Target, RNA polymerase subunit sigma-24 from Chloroflexota (possibly one domain of it): MSDDPVQRRDLILLDQARAGDLNAFNDLVLCYQDLLYALVVRMVPDRDQASDAVQEAFFSAYRNMGSFRGGSVRSWLSRIAINAAMDAQRLRKRRPADPYPELEDDSWQPPATDADDPVTTSLRSERHRALNDALARITDDQRAAIVLFDVEGYDYAEIAQLTGVSLGTVKSRIHRGRLALRDRLADRMDLFRE
Starting binder, an 80-residue minibinder: MRTREEYKREAREIRRRIRETDDVEELRSLLVRLNEIGKALRDDPEFRAVVDDAKDEVLRKILRNVQQSPEYLEAKRRDR

Co-folded model of the target and the binder:
């Protein structure tokens, strides 16, 4: 029954961080950075913006860890990351992306989706890339709803609470998002034949 | 006591079931369980790829069924 040693370890680390142990907080970051990035990058297709959102989520968690009231540390971090991802999308609308001149090297990159791994089967990589490209082409609200519902498994009520809209609006976004995503993948139907 | 091998065995069974079912509610339940296993094995990059592939498969199955949905046809008519 109690099979959550990871949750107990997370609570211990968080309690130590609240007492001032920065190494304990850094251990939480190491445990969760890849998980939160995987969540955020589907919502925020620009990898630099997704990385920034994950960093902002950890800064927010650090500043607000005194307000954690129990329950799942993972769920708490995921909520902060989802909120940071939605904020990143709104800030993008106010400022066009600056053209990065000719700088090919980013200072740091999170683990990628294996886009350049040498042994990835080409069909699996093409399917993954096509889905992510299609997700990038639907509206931000539809993408967030689809990722939370169909990819991450949140239910309607949880999404309504996270996004601040009515249950009916969540259902409409999921429905229309699925239609829009299907239309964007119509040219790639060879990826679904088998 | 759960071992890494027991988690990986359960994940392989979940992936097989994801391929076999078209029931959206079952697909979502399998996805939730797979995400729980992925958290237990979060330090294994090979397993993260397995979870990501399963998420893509679930999404693809959901999208394949939308084209045949009466809701899709009704929405297209109403939005015109």
């Amino acid at each position: 029954m109690s099979d959550d040693p990871v949750q107990r370890r997370d609570l211990i680390l968080l309690d130590q961080a609240r007492a001032g142990d920065l190494n304990a907080f850094n251990d939480l970051v190491l445990c969760y950075q890849d998980l939160l990035y995987a969540l955020v990058v589907r919502m925020v297709p620009d990898r630099d913006q997704a990385s920034d959102a994950v960093q902002e989520a950890f800064f927010s968690a650090y500043r607000n860890m005194g307000s954690f009231r129990g329950g799942s540390v993972r769920s708490w971090l995921s909520r902060i990351a989802i909120n940071a991802a939605m904020d990143a999308q709104r800030l993008r609308k106010r400022r066009p992306a600056d053209p990065y001149p000719e700088l090919e090297d980013d200072s740091w990159q999170p683990p990628a989706t294996d886009a350049d791994d040498p042994v990835t089967t080409s069909l699996r990589s093409e399917r993954h890339r096509a889905l992510n490209d299609a997700l990038a082409r639907i509206t931000d609200d539809q993408r967030a709803a689809i990722v939370l519902f169909d990819v991450e498994g949140y239910d309607y009520a949880e999404i309504a609470q996270l996004t601040g809209v009515s249950l009916g609006t969540v259902k409409s976004r999921i429905h229309r998002g699925r239609l829009a995503l299907r239309d964007r993948l119509a040219d790639r139907m060879d990826l679904f034949r088998e | 006591m759960r071992t890494r091998e027991e988690y990986k065995r359960e994940a392989r069974e979940i992936r097989r079931r994801i391929r076999e079912t078209d029931d959206v509610e079952e697909l979502r339940s399998l996805l939730v369980r797979l995400n729980e296993i992925g958290k237990a094995l979060r330090d294994d990059p090979e397993f993260r790829a397995v979870v990501d592939d399963a998420k893509d498969e679930v999404l693809r199955k959901i999208l394949r069924n939308v084209q045949q949905s009466p809701e899709y046809l009704e929405a297209k008519r109403r939005d015109r």

Sigma factors guide RNA polymerase to promoters. The site studied here is mostly helical and mixes two kinds of surface. Greasy side chains such as target L35, L131, F149, V151, L181 and F192 sit among many arginines, including R42, R74, R124, R127, R178 and R182. Acidic residues are fewer: D34, D150 and E152 are examples. The binder meets this surface mainly with helices 2 and 3, helped by helix 4. All structures and binding effects described here are computed predictions; nothing has been measured. Each mutant is compared with the parent, the best design so far.

The first mutant is L31M. In the parent, binder L31 on helix 2 packs against target V151. Predicted binding is reduced, so the parent stays. The model gives no reliable placement for M31, so its contacts cannot be read. Methionine is also greasy but more flexible, which may suit this spot less well.

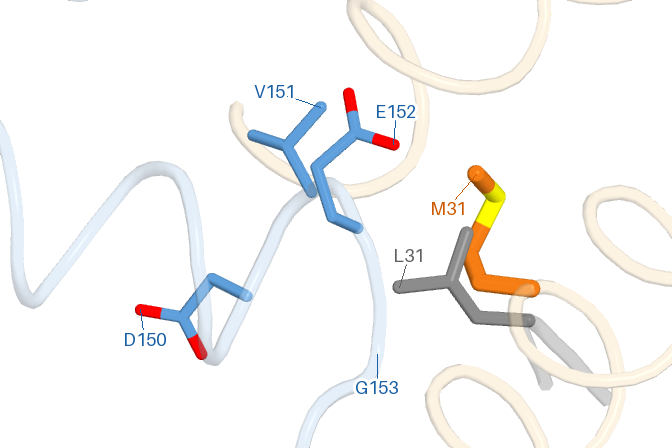
Close-up of L31M, old side chain gray and new one orange, with target residues D150, V151, E152 and G153 in blue. The close-ups each come from a single predicted structure, whose polar contacts are dashed; the text follows the consensus of the predictions, so the two can differ.

Next comes L59M, on helix 3. Binder L59 sits against target L131 and L181, a greasy pocket. The mutant comes out behind in the prediction, and the parent is kept. Again no dependable arrangement is modelled, so the contacts do not show why one greasy side chain serves less well than another.

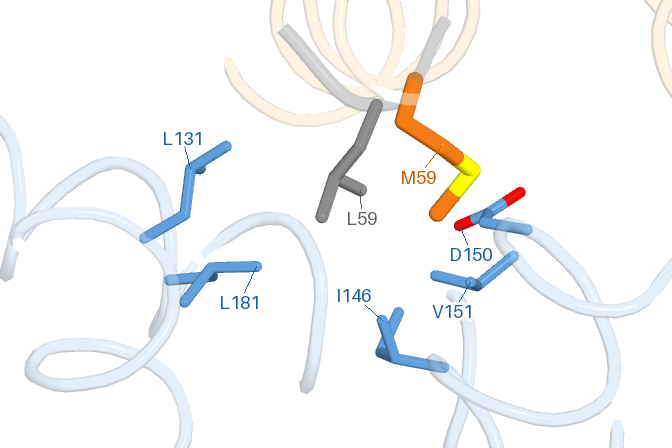
L59M laid onto the earlier design's pose, with target residues L131, I146, D150, V151 and L181.

V32E puts an acid on helix 2, where binder V32 only grazes target G153. The predicted effect is negative; V32 remains. The new side chain has no trustworthy position, but G153 directly follows the acidic E152 in the target chain, so a likely reason is repulsion between like charges.

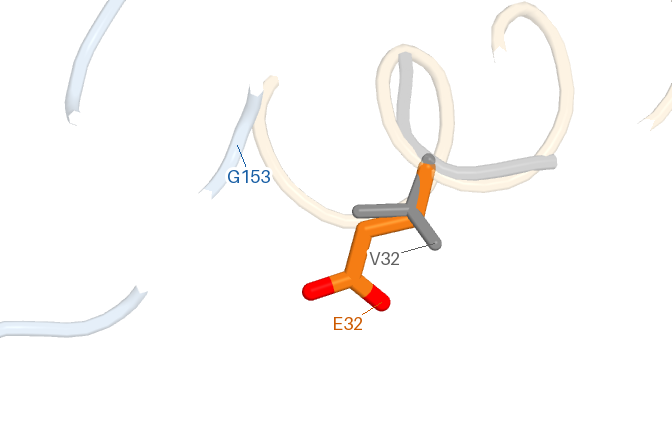
V32E laid onto the earlier design's pose, with target residue G153.

In L63R, a greasy residue of helix 3 becomes a charged one. Binder L63 packs against target R178 and L181, and its backbone hydrogen-bonds to R182. Predicted binding is reduced, and the parent stands. R63 cannot be placed with confidence; bringing a positive charge towards two target arginines probably costs binding.

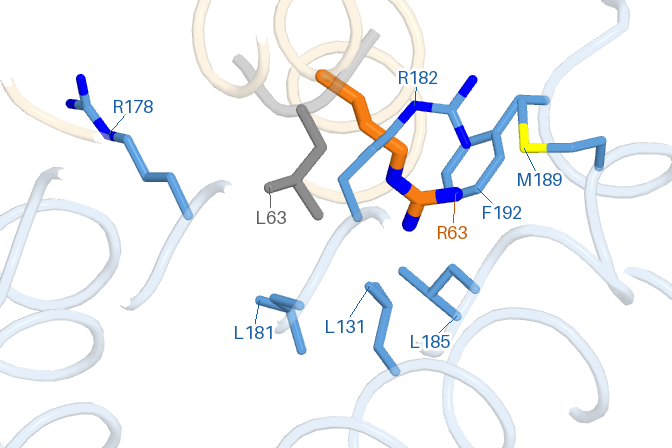
L63R laid onto the earlier design's pose, with target residues L131, R178, L181, R182, L185, M189 and F192.

G38L fills a bare position on helix 2: binder G38 has no lasting contact with the target. The mutant comes out ahead in the prediction and becomes the parent. L38 now packs against target L35, while elsewhere binder R42 reaches Y32 and binder D53 forms a salt bridge with R124. The simplest inference is that a greasy side chain adds contact where glycine offers none.

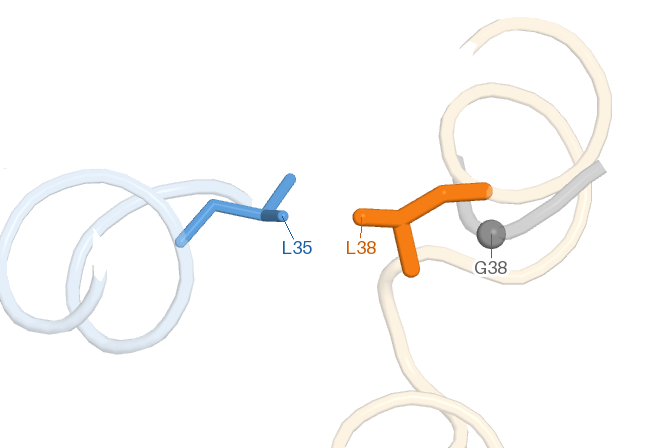
Close-up of G38L, with target residue L35.

R28K keeps the positive charge on helix 2. Binder R28 packs on target F149, and its side chain hydrogen-bonds to that residue's backbone. The predicted effect is strongly negative, and R28 is retained. No reliable contacts can be read for K28. Since charge is preserved, charge alone does not seem to be enough; lysine has fewer hydrogen-bonding groups than arginine, which may matter.

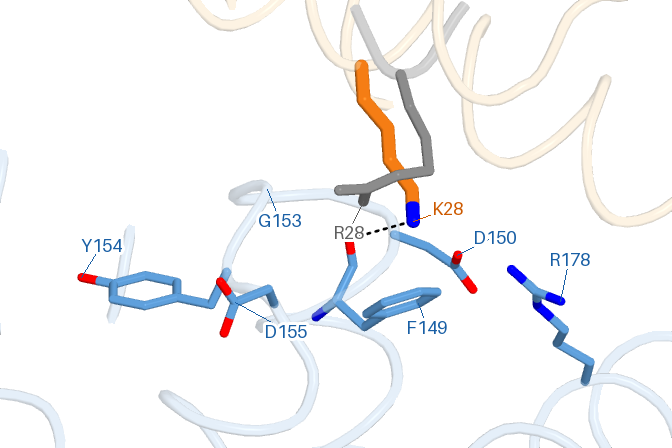
Close-up of R28K, with target residues F149, D150, G153, Y154, D155 and R178.

R42K makes the same exchange in a binder loop. In the current parent, binder R42 packs against target V6, Y32 and L35 and pairs with D10, though it also lies near the like-charged R9. Predicted binding is reduced, so arginine stays. K42 has no clear modelled position. Arginine's larger side chain may be better at combining packing with charge.

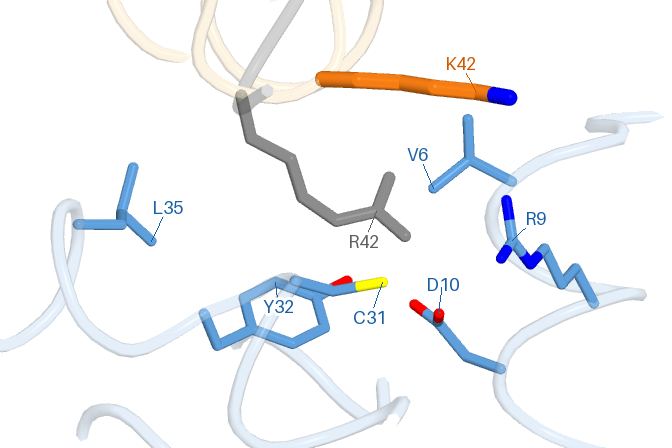
Close-up of R42K, with target residues V6, R9, D10, C31, Y32 and L35.

R60K turns to helix 3. Binder R60 packs on target R127 and F192 and its side chain hydrogen-bonds to the backbone of F192, but its charge sits close to that of R127. The mutant comes out behind in the prediction; the parent is unchanged. Its contacts are not resolved with confidence. Lysine keeps the positive charge, so any repulsion from R127 would probably remain.

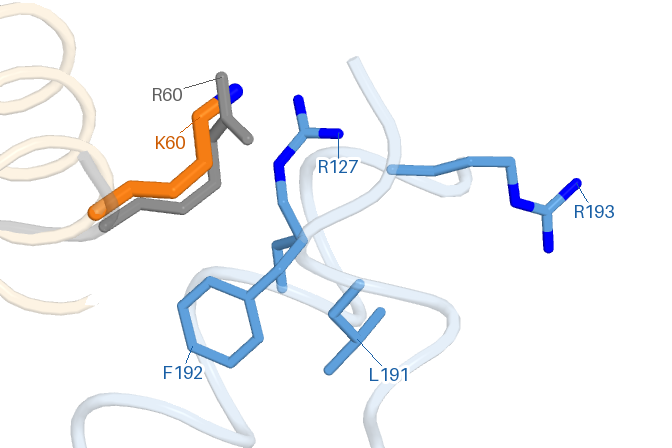
Close-up of R60K, with target residues R127, L191, F192 and R193.

R60V tries the same position differently, removing the charge and the hydrogen bond to the backbone of F192. Predicted binding is greatly improved, and V60 is carried forward. It packs on F192. Binder N35 gains contacts with V151 and E152, although L38 loses its packing on L35 and R48 its salt bridge with D34. A plausible reason is that a greasy, uncharged side chain suits F192 and avoids R127's charge.

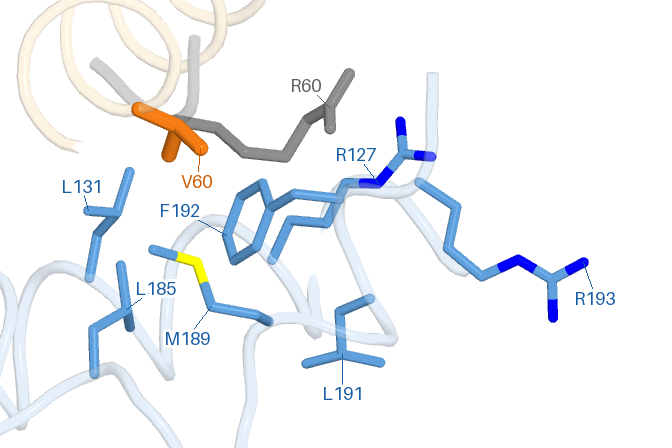
Close-up of R60V, with target residues R127, L131, L185, M189, L191, F192 and R193.

E57Q removes a negative charge from helix 3, where binder E57 makes no lasting target contact. The mutant comes out ahead in the prediction and is the new parent. Q57 only brushes target R127 and F192. Elsewhere, binder D53 gains a salt bridge with R127 and L38's backbone a hydrogen bond to R74, while R64 loses its contacts with F192. With gains and losses mixed, the contacts do not settle the reason.

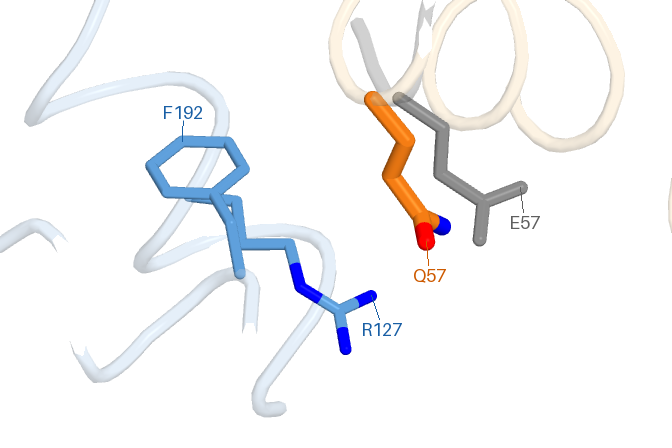
Close-up of E57Q, with target residues R127 and F192.

L38M revisits helix 2, where the parent's L38 now hydrogen-bonds to target R74 through its backbone. Predicted binding is essentially unchanged, so the parent keeps leucine. M38 makes the same backbone bond, and binder D56 gains a hydrogen bond to H128. Two greasy side chains of similar size appear interchangeable here.

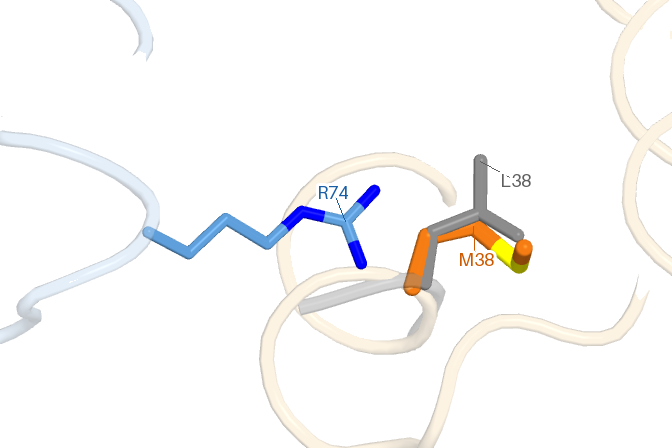
Close-up of L38M, with target residue R74.

K55Q neutralizes a lysine on helix 3. Binder K55 packs on target V151, hydrogen-bonds to its backbone and forms a salt bridge with E152. Predicted binding is sharply reduced; K55 stays. Q55 still packs on V151 and gains a hydrogen bond to R42, but the salt bridge is gone, and L31 and N35 also lose contacts. An uncharged side chain cannot pair with E152, which likely explains much of the loss.

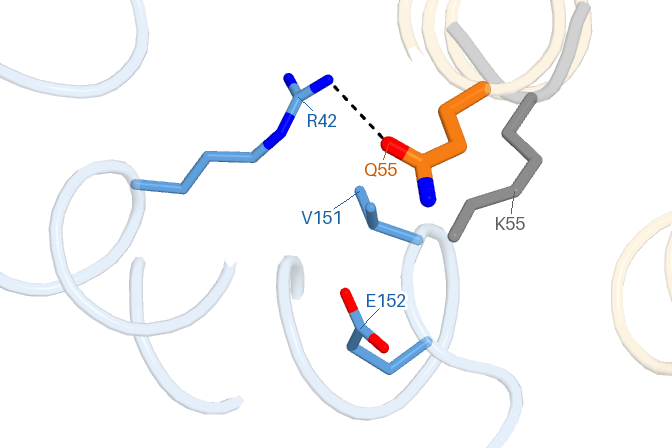
Close-up of K55Q, with target residues R42, V151 and E152.

R42M returns to the binder loop. In this parent, R42's only listed neighbour is the like-charged target R9. Yet the mutant falls far behind in the prediction, and arginine is kept. M42 packs on V6, while the L38 backbone bond to R74 and the E71 hydrogen bond to Y156 disappear. Removing an apparent repulsion does not help, and the local contacts do not explain why.

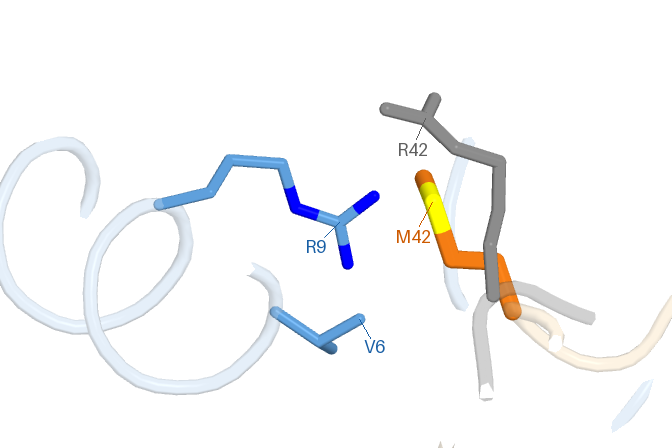
Close-up of R42M, with target residues V6 and R9.

I62T makes helix 3 more polar where binder I62 packs on target R178. The predicted effect is negative, and isoleucine remains. T62 still touches R178, and R42 even gains packing on V6 and a salt bridge with D10. Threonine is smaller and less greasy, so weaker packing is a reasonable inference.

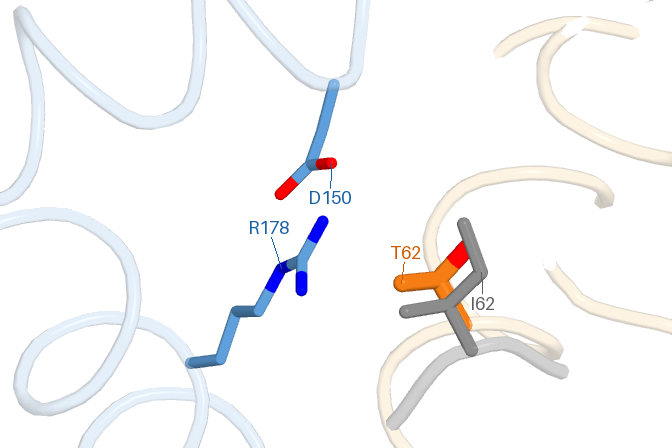
Close-up of I62T, with target residues D150 and R178.

K55Y exchanges that same helix 3 lysine, with its contacts to target V151 and E152, for an aromatic residue. Predicted binding drops steeply, and the parent stands. Y55 has no dependable placement. Like glutamine, tyrosine cannot supply the positive charge that pairs with E152.

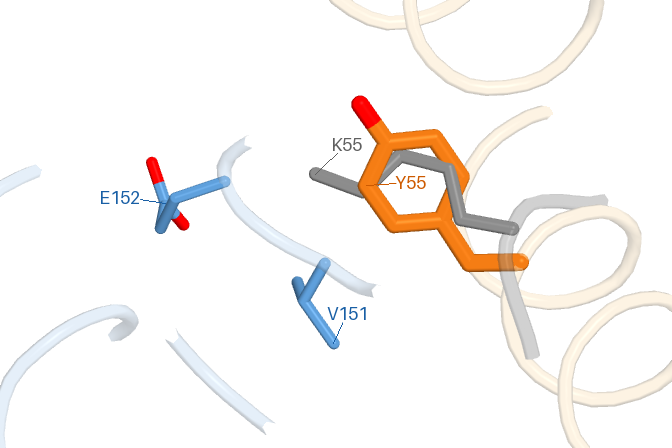
Close-up of K55Y, with target residues V151 and E152.

The best design carries G38L, R60V and E57Q, and is predicted to bind far better than the starting one: MRTREEYKREAREIRRRIRETDDVEELRSLLVRLNEILKALRDDPEFRAVVDDAKDQVLVKILRNVQQSPEYLEAKRRDR

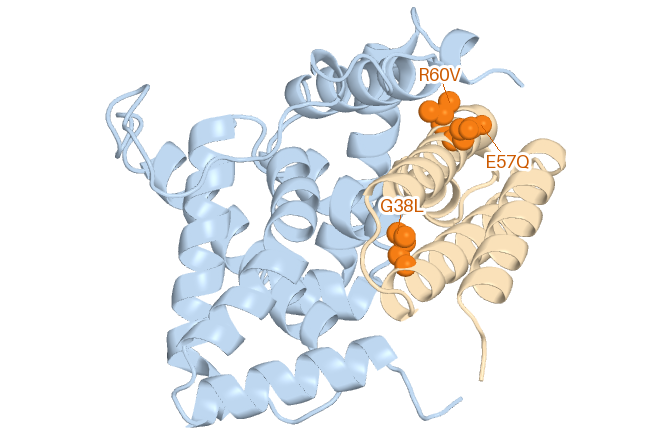
The whole complex, target pale blue and binder pale orange, with side chains that differ from the start shown as orange spheres.

What do the predictions favor against this target? On helix 3, they favor greasy residues at 59, 60, 62 and 63, facing L131, L181, F192 and the flanks of R178 and R182. Size and shape seem to matter too: leucine is preferred to methionine at 31 and 59, though the two are level at 38, where either side chain is modelled in place of a bare glycine.

Positive charge pays only in particular places. Lysine at 55 meets V151 and E152, and neither glutamine nor tyrosine replaces it. Arginine is preferred at 28, beside F149, and at 42, although the reason at 42 is uncertain. Near R127, R178 and R182, the results advise against added positive charge: valine beats both arginine and lysine at 60, and arginine does poorly at 63. An acid at 32, near E152, is also best avoided. Glutamine is favored over glutamate at 57, without a clear cause.

Binder acids D53, D56, E71 and E74 form modelled salt bridges with target R127, R42, R178 and K171. They are sensible to keep, but no substitution tests them here.